# Designing a nanobody against a DUF4864 protein

The target is a DUF4864 domain-containing protein from *Aminobacter carboxidus*.

Target sequence: MRSAAIALMLLVLALPARADHFSIHEVQKTITEQITAFRSGDHARAYELSAPNVRENYPTLASYMALIKDSFQPIADARAFVFGPVDEINISTITQEVIIEGSDGGTYQAFYTLELQGDGVWRITGVTIQQANDRLI

Starting nanobody, numbered sequentially along the chain: QVQLQESGGGLVQPGGSLRLSCAASGFTIINAFMRWYRQAPGEEREFVAFIAGDNGYTNYADSVKGRFTISRDNGKNTLYLQMNSLKPEDTAVYFCVALIGGGDYSWGQGTQVTVSS

Computed backbone of the complex, before any changes:
């Protein structure tokens, strides 16, 4: 009974199977770095923070920036943002809501999906965005 | 859990000043989009001012630009509205409003501001 193996098994059982505070912090760091890169015009850095699946579908910086300008302009021009709830899909995949104030004065909900990469970096695999309804009755 | 409590309203003469406060609990105001709205009797609610983000980005309704200043004290978790050069048209109940992640707005109970000669 008991031994170093039993103590190690209890430590493993105490660890959550889901993302912890460190993973959520790293996810939010990646998102913040990408928005900051857009603000400073460092499009190469913004592109680098996307995962390989994004870069395979948009294999040049120009094609990526065309997508951003066509479909994600509120992120590219974000005046302000705050983080909403996180959803842990699995140990290596996290969805993070971001509320964004665009340069057009609109408020947007963005849902970022990030995956932990083989190099230990969380990278963006997808984003969906919708205008938040500011009409509260 | 989430609570917003406004204070600092009152009766003031035209040209006077007031400072409204909104004490927030159940969340951290730097992590929310914070707004002031107002509603005069028989009128729809009207946007007044906005502050959000780590950089403290602000925006104002045209009717209050240059006279009102939104600010926050993150250490006290409190939102402010400094109102200068008040006019009778500014008479309203003023509401503190928060948008936190998840898409729902939270409203305070409001504080009355009355500007009359």
């Amino acid at each position: 009974m008991r031994s170093a193996a039993i103590a190690l098994m209890l430590l493993v059982l105490a660890l959550p199977a889901r993302a912890d505070h460190f993973s959520i912090h790293e996810v939010q760091k990646t998102i913040t770095e990408q928005i900051t890169a857009f603000r400073s015009g460092d499009h190469a850095r913004a592109y680098e923070l996307s995962a390989p699946n994004v870069r395979e579908n948009y294999p040049t910086l120009a094609s990526y920036m065309a997508l951003i300008k066509d479909s994600f302009q509120p992120i590219a021009d974000a005046r302000a943002f705050v983080f909403g709830p996180v959803d842990e899909i699995n140990i290596s995949t996290i969805t993070q809501e971001v509320i964004i104030e665009g340069s057009d004065g609109g408020t947007y909900q963005a849902f970022y999906t990030l995956e932990l990469q083989g190099d230990g970096v969380w990278r963006i695999t997808g984003v969906t965005i919708q205008q938040a309804n500011d009409r509260l009755i | 859990q989430v609570q917003l409590q406004e204070s600092g309203g009152g009766l003031v003469q035209p040209g006077g000043s007031l400072r409204l406060s909104c004490a927030a609990s159940g969340f951290t105001i730097i992590n929310a989009f914070m707004r002031w709205y107002r509603q005069a009797p028989g009128e729809e609610r009207e946007f007044v001012a906005f502050i959000a983000g780590d950089n403290g980005y602000t925006n104002y309704a045209d009717s209050v630009k240059g006279r009102f200043t939104i600010s926050r004290d993150n250490g006290k978790n409190t939102l402010y509205l400094q109102m200068n050069s008040l006019k009778p048209e500014d008479t309203a109940v003023y509401f503190c409003v928060a948008l936190i992640g998840g898409g729902d707005y939270s409203w305070g109970q409001g504080t009355q501001v009355t500007v009359s000669s």

All structures and outcomes here are computed rather than measured, with each effect judged by comparing the predicted interfaces of two designs.

## Trial 1: F50Y + L99T

In the binder, F50 of CDR2 rests against target E101, while L99 of CDR3 grazes target I99 and T107. The double mutant is predicted to bind far more weakly, so the starting design remains the parent sequence.

The variant has no reliable modelled pose. Both mutations add a hydroxyl group, which can be costly to bury without a partner, but their effects cannot be separated.

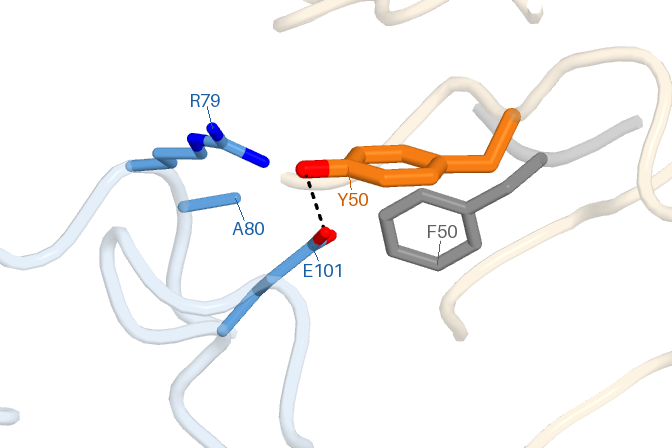
F50Y near target R79, A80 and E101, with the old side chain gray, the new one orange and target residues blue. Throughout, dashed lines are the polar contacts of just the one model drawn; some don't hold up in repeat predictions, and the text doesn't count them.

## Trial 2: A52G

Binder A52, in CDR2, makes only slight contact with target A80. With glycine here, the nanobody is expected to be a much stronger binder, and A52G enters the parent sequence.

G52 still only brushes A80, but binder F33 now lies against that target residue too. Removing a methyl group may let the neighboring aromatic ring settle more closely onto the target strand.

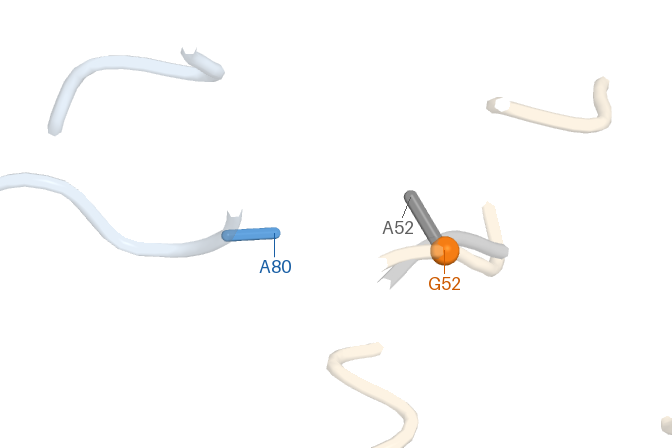
A52G beside target A80.

## Trial 3: N31P + D54Y

N31 in the binder's CDR1 lightly touches target V82, and D54 in CDR2 leans on target F81. Changing both gives a design predicted to bind much more weakly, and neither mutation is kept.

No dependable binding pose emerges. Proline restricts the backbone, while tyrosine replaces a small charged group with a bulky ring, so either could disturb its loop.

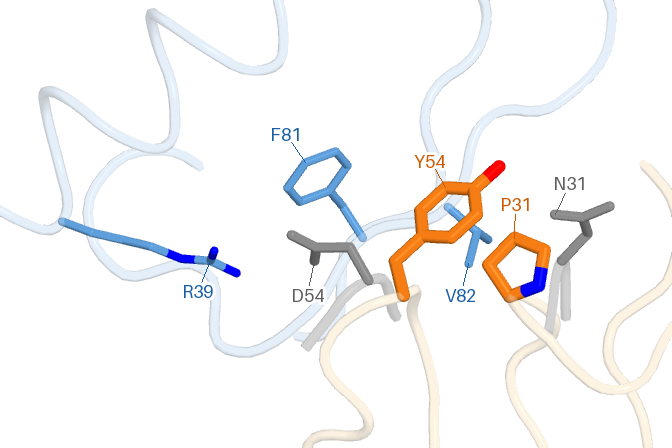
N31P + D54Y laid onto the parent's pose, with target R39, F81 and V82.

## Trial 4: G101K

Binder G101, in CDR3, skims target G84, P85, E97 and I99. Lysine at this position is expected to make a far weaker binder, and the glycine stays.

The variant cannot be placed on the target with confidence. Although a positive charge near target E97 looks attractive, the loop probably lacks room for a side chain or needs a backbone shape that glycine adopts most easily.

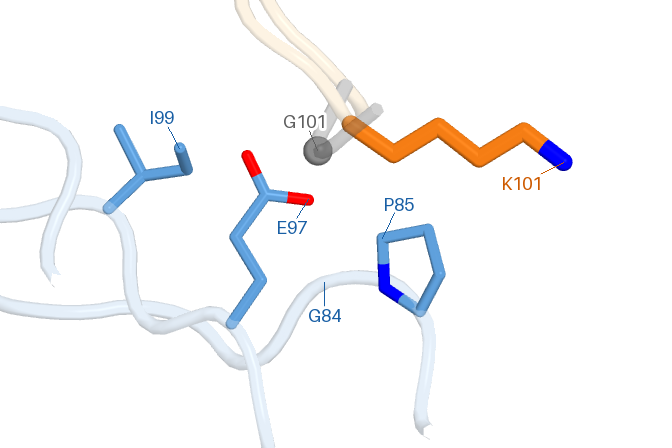
G101K near target G84, P85, E97 and I99.

## Trial 5: D54E + G101R

These mutations lengthen binder D54, which contacts target F81, and add a side chain to binder G101, near target G84, P85, E97 and I99. The variant is predicted to bind far more weakly, leaving the parent sequence unchanged.

Its pose is again uncertain. Arginine may meet the same obstacle as lysine, although a contribution from D54E cannot be excluded.

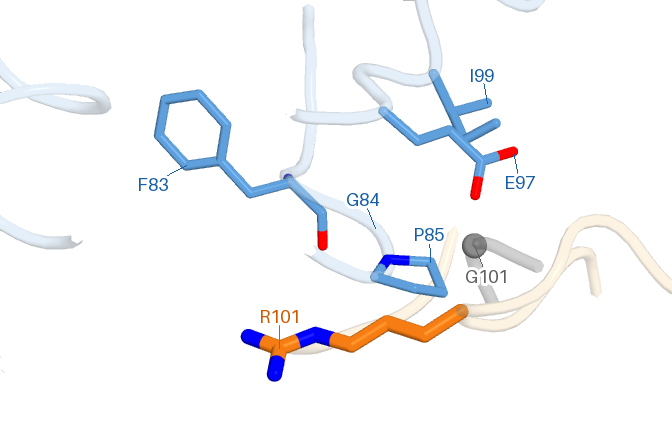
G101R near target F83, G84, P85, E97 and I99.

## Trial 6: V97K

V97, at the base of the binder's CDR3, has no persistent contact with the target. The lysine variant is predicted to bind more tightly and becomes the parent sequence.

K97 forms hydrogen bonds to the backbone of target R135 and I137 and lies against L136 and I137. Binder L99 also gains contact with target L136. Lysine seems to suit the target's C-terminal end because it reaches farther than valine, offering a hydrocarbon stem to nonpolar side chains and an amino group to backbone oxygens.

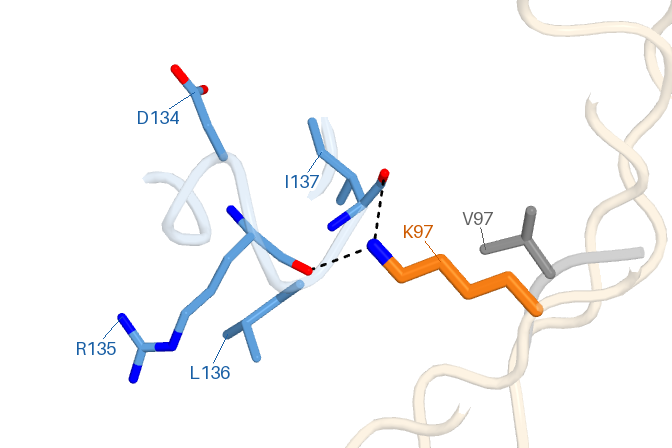
V97K with target D134, R135, L136 and I137.

## Trial 7: G103N + D104R

In the binder's CDR3, G103 brushes target E97, Q109 and L136, whereas D104 makes no lasting contact. Together the mutations are expected to give a stronger binder, and both are carried forward.

N103 hydrogen-bonds to target Q109 and rests against L136, while R104 only grazes L136. The new amide pairing is a plausible source of the gain, but the charge reversal at binder position 104 may also matter, and neither mutation is tested alone.

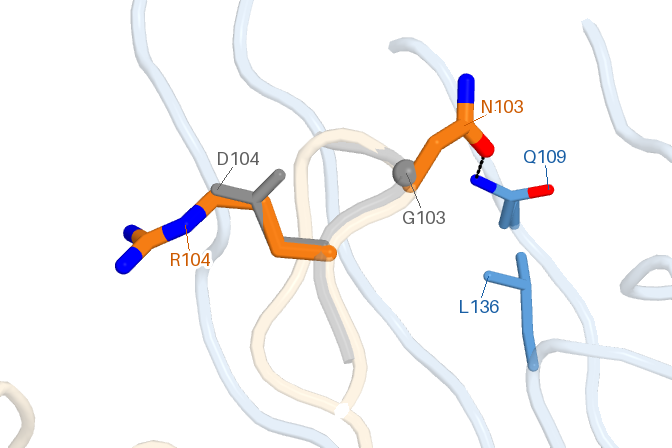
G103N + D104R near target Q109 and L136.

## Trial 8: A32W + G53W

Binder A32 in CDR1 sits at the edge of target V82, and G53 in CDR2 lightly meets target A80, F81 and V82. With tryptophan at both sites, the design is predicted to bind much more weakly and is set aside.

No convincing pose is found. The small original residues probably let these loops approach the target strand closely, and either large ring could prevent that.

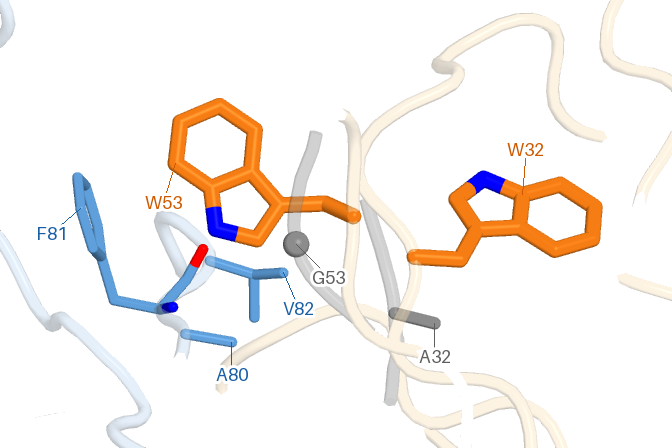
A32W + G53W near target A80, F81 and V82.

## Trial 9: F50W + G101A

This pair enlarges binder F50, which lies against target E101, and adds a methyl group to binder G101, beside target G84, P85, E97 and I99. A far weaker binder is expected, so the parent sequence stands.

The modelled pose is unreliable. Every replacement of G101 so far accompanies a large predicted loss, suggesting that even alanine may not fit, though F50W could also be responsible.

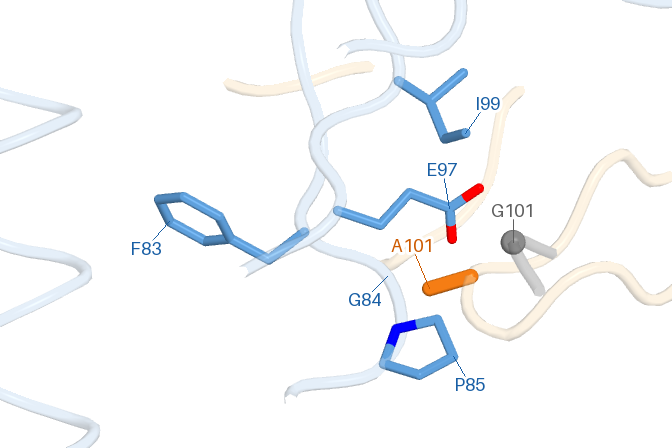
G101A laid onto the parent's pose, with target F83, G84, P85, E97 and I99.

## Trial 10: F33L + G102A

Binder F33, in CDR1, covers target A80, F81, V82, I99, I100, E101 and T107. In CDR3, the backbone of G102 hydrogen-bonds to target E97. The double mutant is predicted to bind far more weakly and is discarded.

It has no well-defined position on the target. Leucine may fill the broad patch less well than a flat ring, and alanine may bend the loop away from target E97.

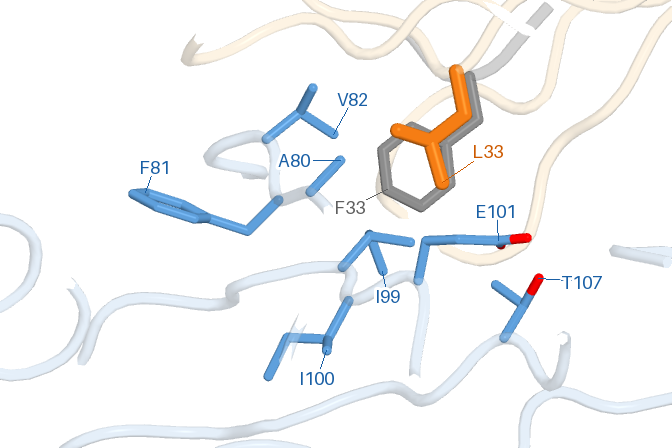
F33L with target A80, F81, V82, I99, I100, E101 and T107.

## Trial 11: K97T + L99D

In the parent sequence, binder K97 bonds to the backbone of target R135 and contacts I137, while binder L99 rests on target I99 and L136. Replacing both is expected to produce a weaker binder, so K97 and L99 remain.

T97 makes no steady contact, and D99 merely grazes target I99 and T107. Binder R35 and Y37 lose their contacts with target I137, and binder N103 trades contact with target L136 for a hydrogen bond to R135. The shorter, polar replacements appear to loosen the hold on the target's C-terminal end.

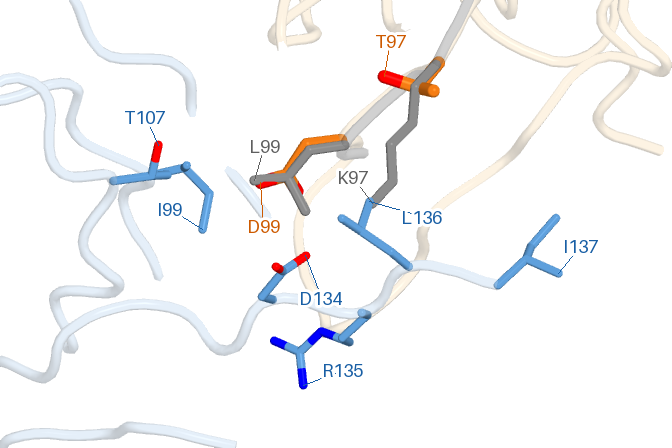
K97T + L99D near target I99, T107, R135, L136 and I137.

## Trial 12: R35N

Binder R35, in CDR1, forms a salt bridge with target E101, hydrogen-bonds to T107 and lies against I137. This single mutation yields a design predicted to bind much more weakly, and arginine is retained.

The variant lacks a trustworthy pose. Neutral asparagine cannot form the salt bridge and is probably too short to link the target's strands with its C-terminal residue.

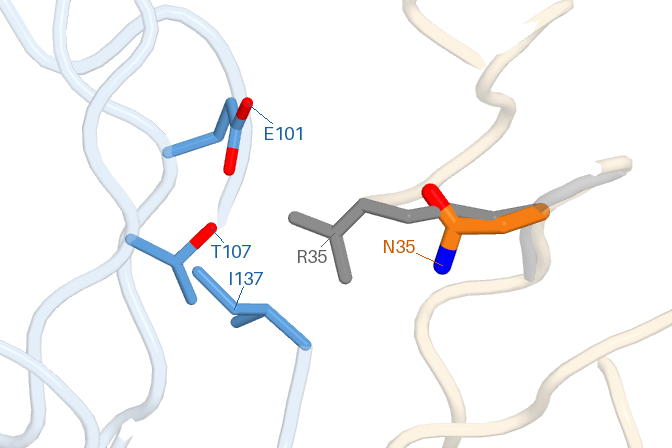
R35N laid onto the parent's pose, with target E101, T107 and I137.

## Trial 13: G53N + Y105L

Binder G53 skims target A80, F81 and V82, while Y105 in CDR3 lies against target R135 and L136. The variant is expected to be a far weaker binder, and the parent sequence is kept.

Its placement is uncertain. Asparagine may crowd CDR2, as tryptophan might have, or leucine may cover the target's terminal helix less well than tyrosine.

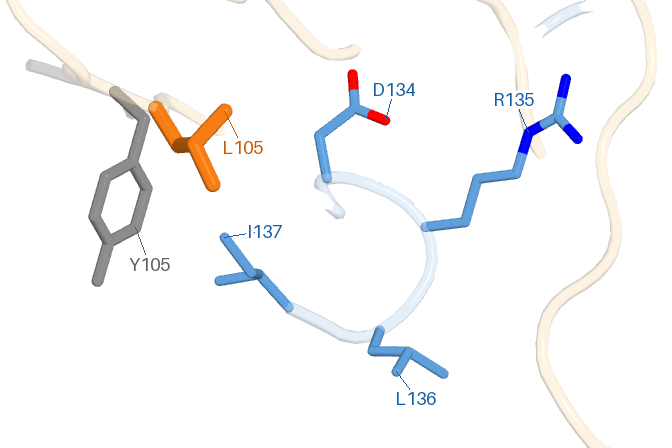
Y105L near target D134, R135, L136 and I137.

## Trial 14: N31L

Binder N31 now brushes target V82 and F83. With leucine in its place, the design is predicted to bind about as tightly as before, and the mutation is not adopted.

L31 makes the same light contacts. This position seems too peripheral for a hydrophobic side chain to add much.

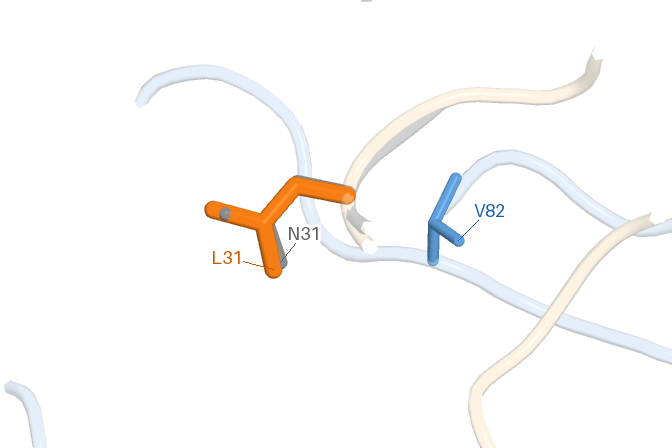
N31L beside target V82.

## Trial 15: A32N

Binder A32 makes slight contact with target V82. The asparagine variant is expected to be a much weaker binder, so alanine stays.

N32 still grazes V82, but contacts change elsewhere. Binder D54 gains a salt bridge with target R39 and hydrogen bonds to the backbone of F81. Meanwhile, binder R35 loses target I137, and binder K97 loses both R135 and I137. A larger residue may shift the nanobody away from the target's C-terminal end, although the contacts do not fully explain so large a loss.

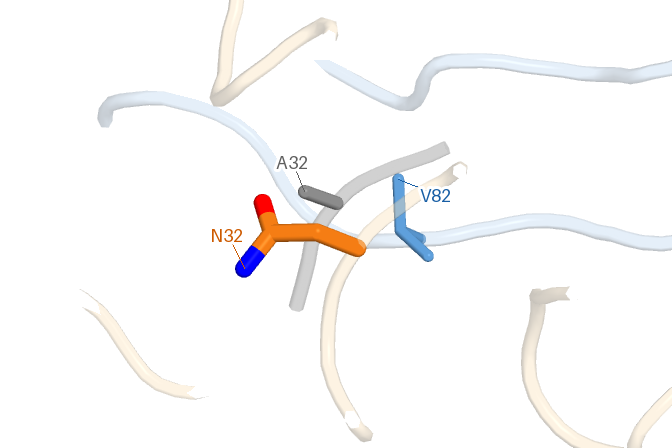
A32N beside target V82.

## What this target wants from a binder

The best design carries A52G + V97K + G103N + D104R. It has a confidently modelled interface and is predicted to bind far more tightly than the starting nanobody.

Final sequence: QVQLQESGGGLVQPGGSLRLSCAASGFTIINAFMRWYRQAPGEEREFVAFIGGDNGYTNYADSVKGRFTISRDNGKNTLYLQMNSLKPEDTAVYFCKALIGGNRYSWGQGTQVTVSS

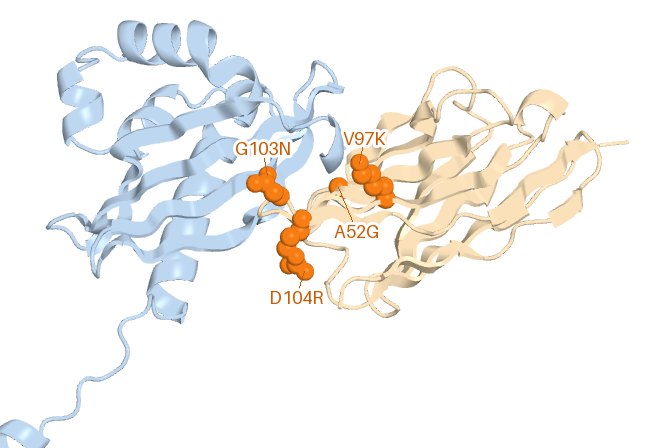
The final complex, with the target pale blue, the binder pale orange and side chains that differ from the start as orange spheres.

On the target's strands, the predictions favor an aromatic ring at binder position 33, covering the patch around V82 and I99, and a long, positive R35 paired with target E101 and T107. In CDR2, F50 contacts target E101, while N55 and Y57 engage target R79. In CDR3, the G102 backbone bonds to target E97, and the N103 amide to target Q109.

At the target's C-terminal end, R135 to I137, they favor hydrogen-bond donors combined with nonpolar surface, supplied by binder K97, Y37, L99 and Y105.

Small residues are favored where the loops approach the target: A32, G52, G101 and, on less direct evidence, G53. The predictions argue against enlarging these or shortening R35 and K97. Support for keeping F33, F50, D54, L99, G102 and Y105 is less certain, because each is changed only alongside another residue.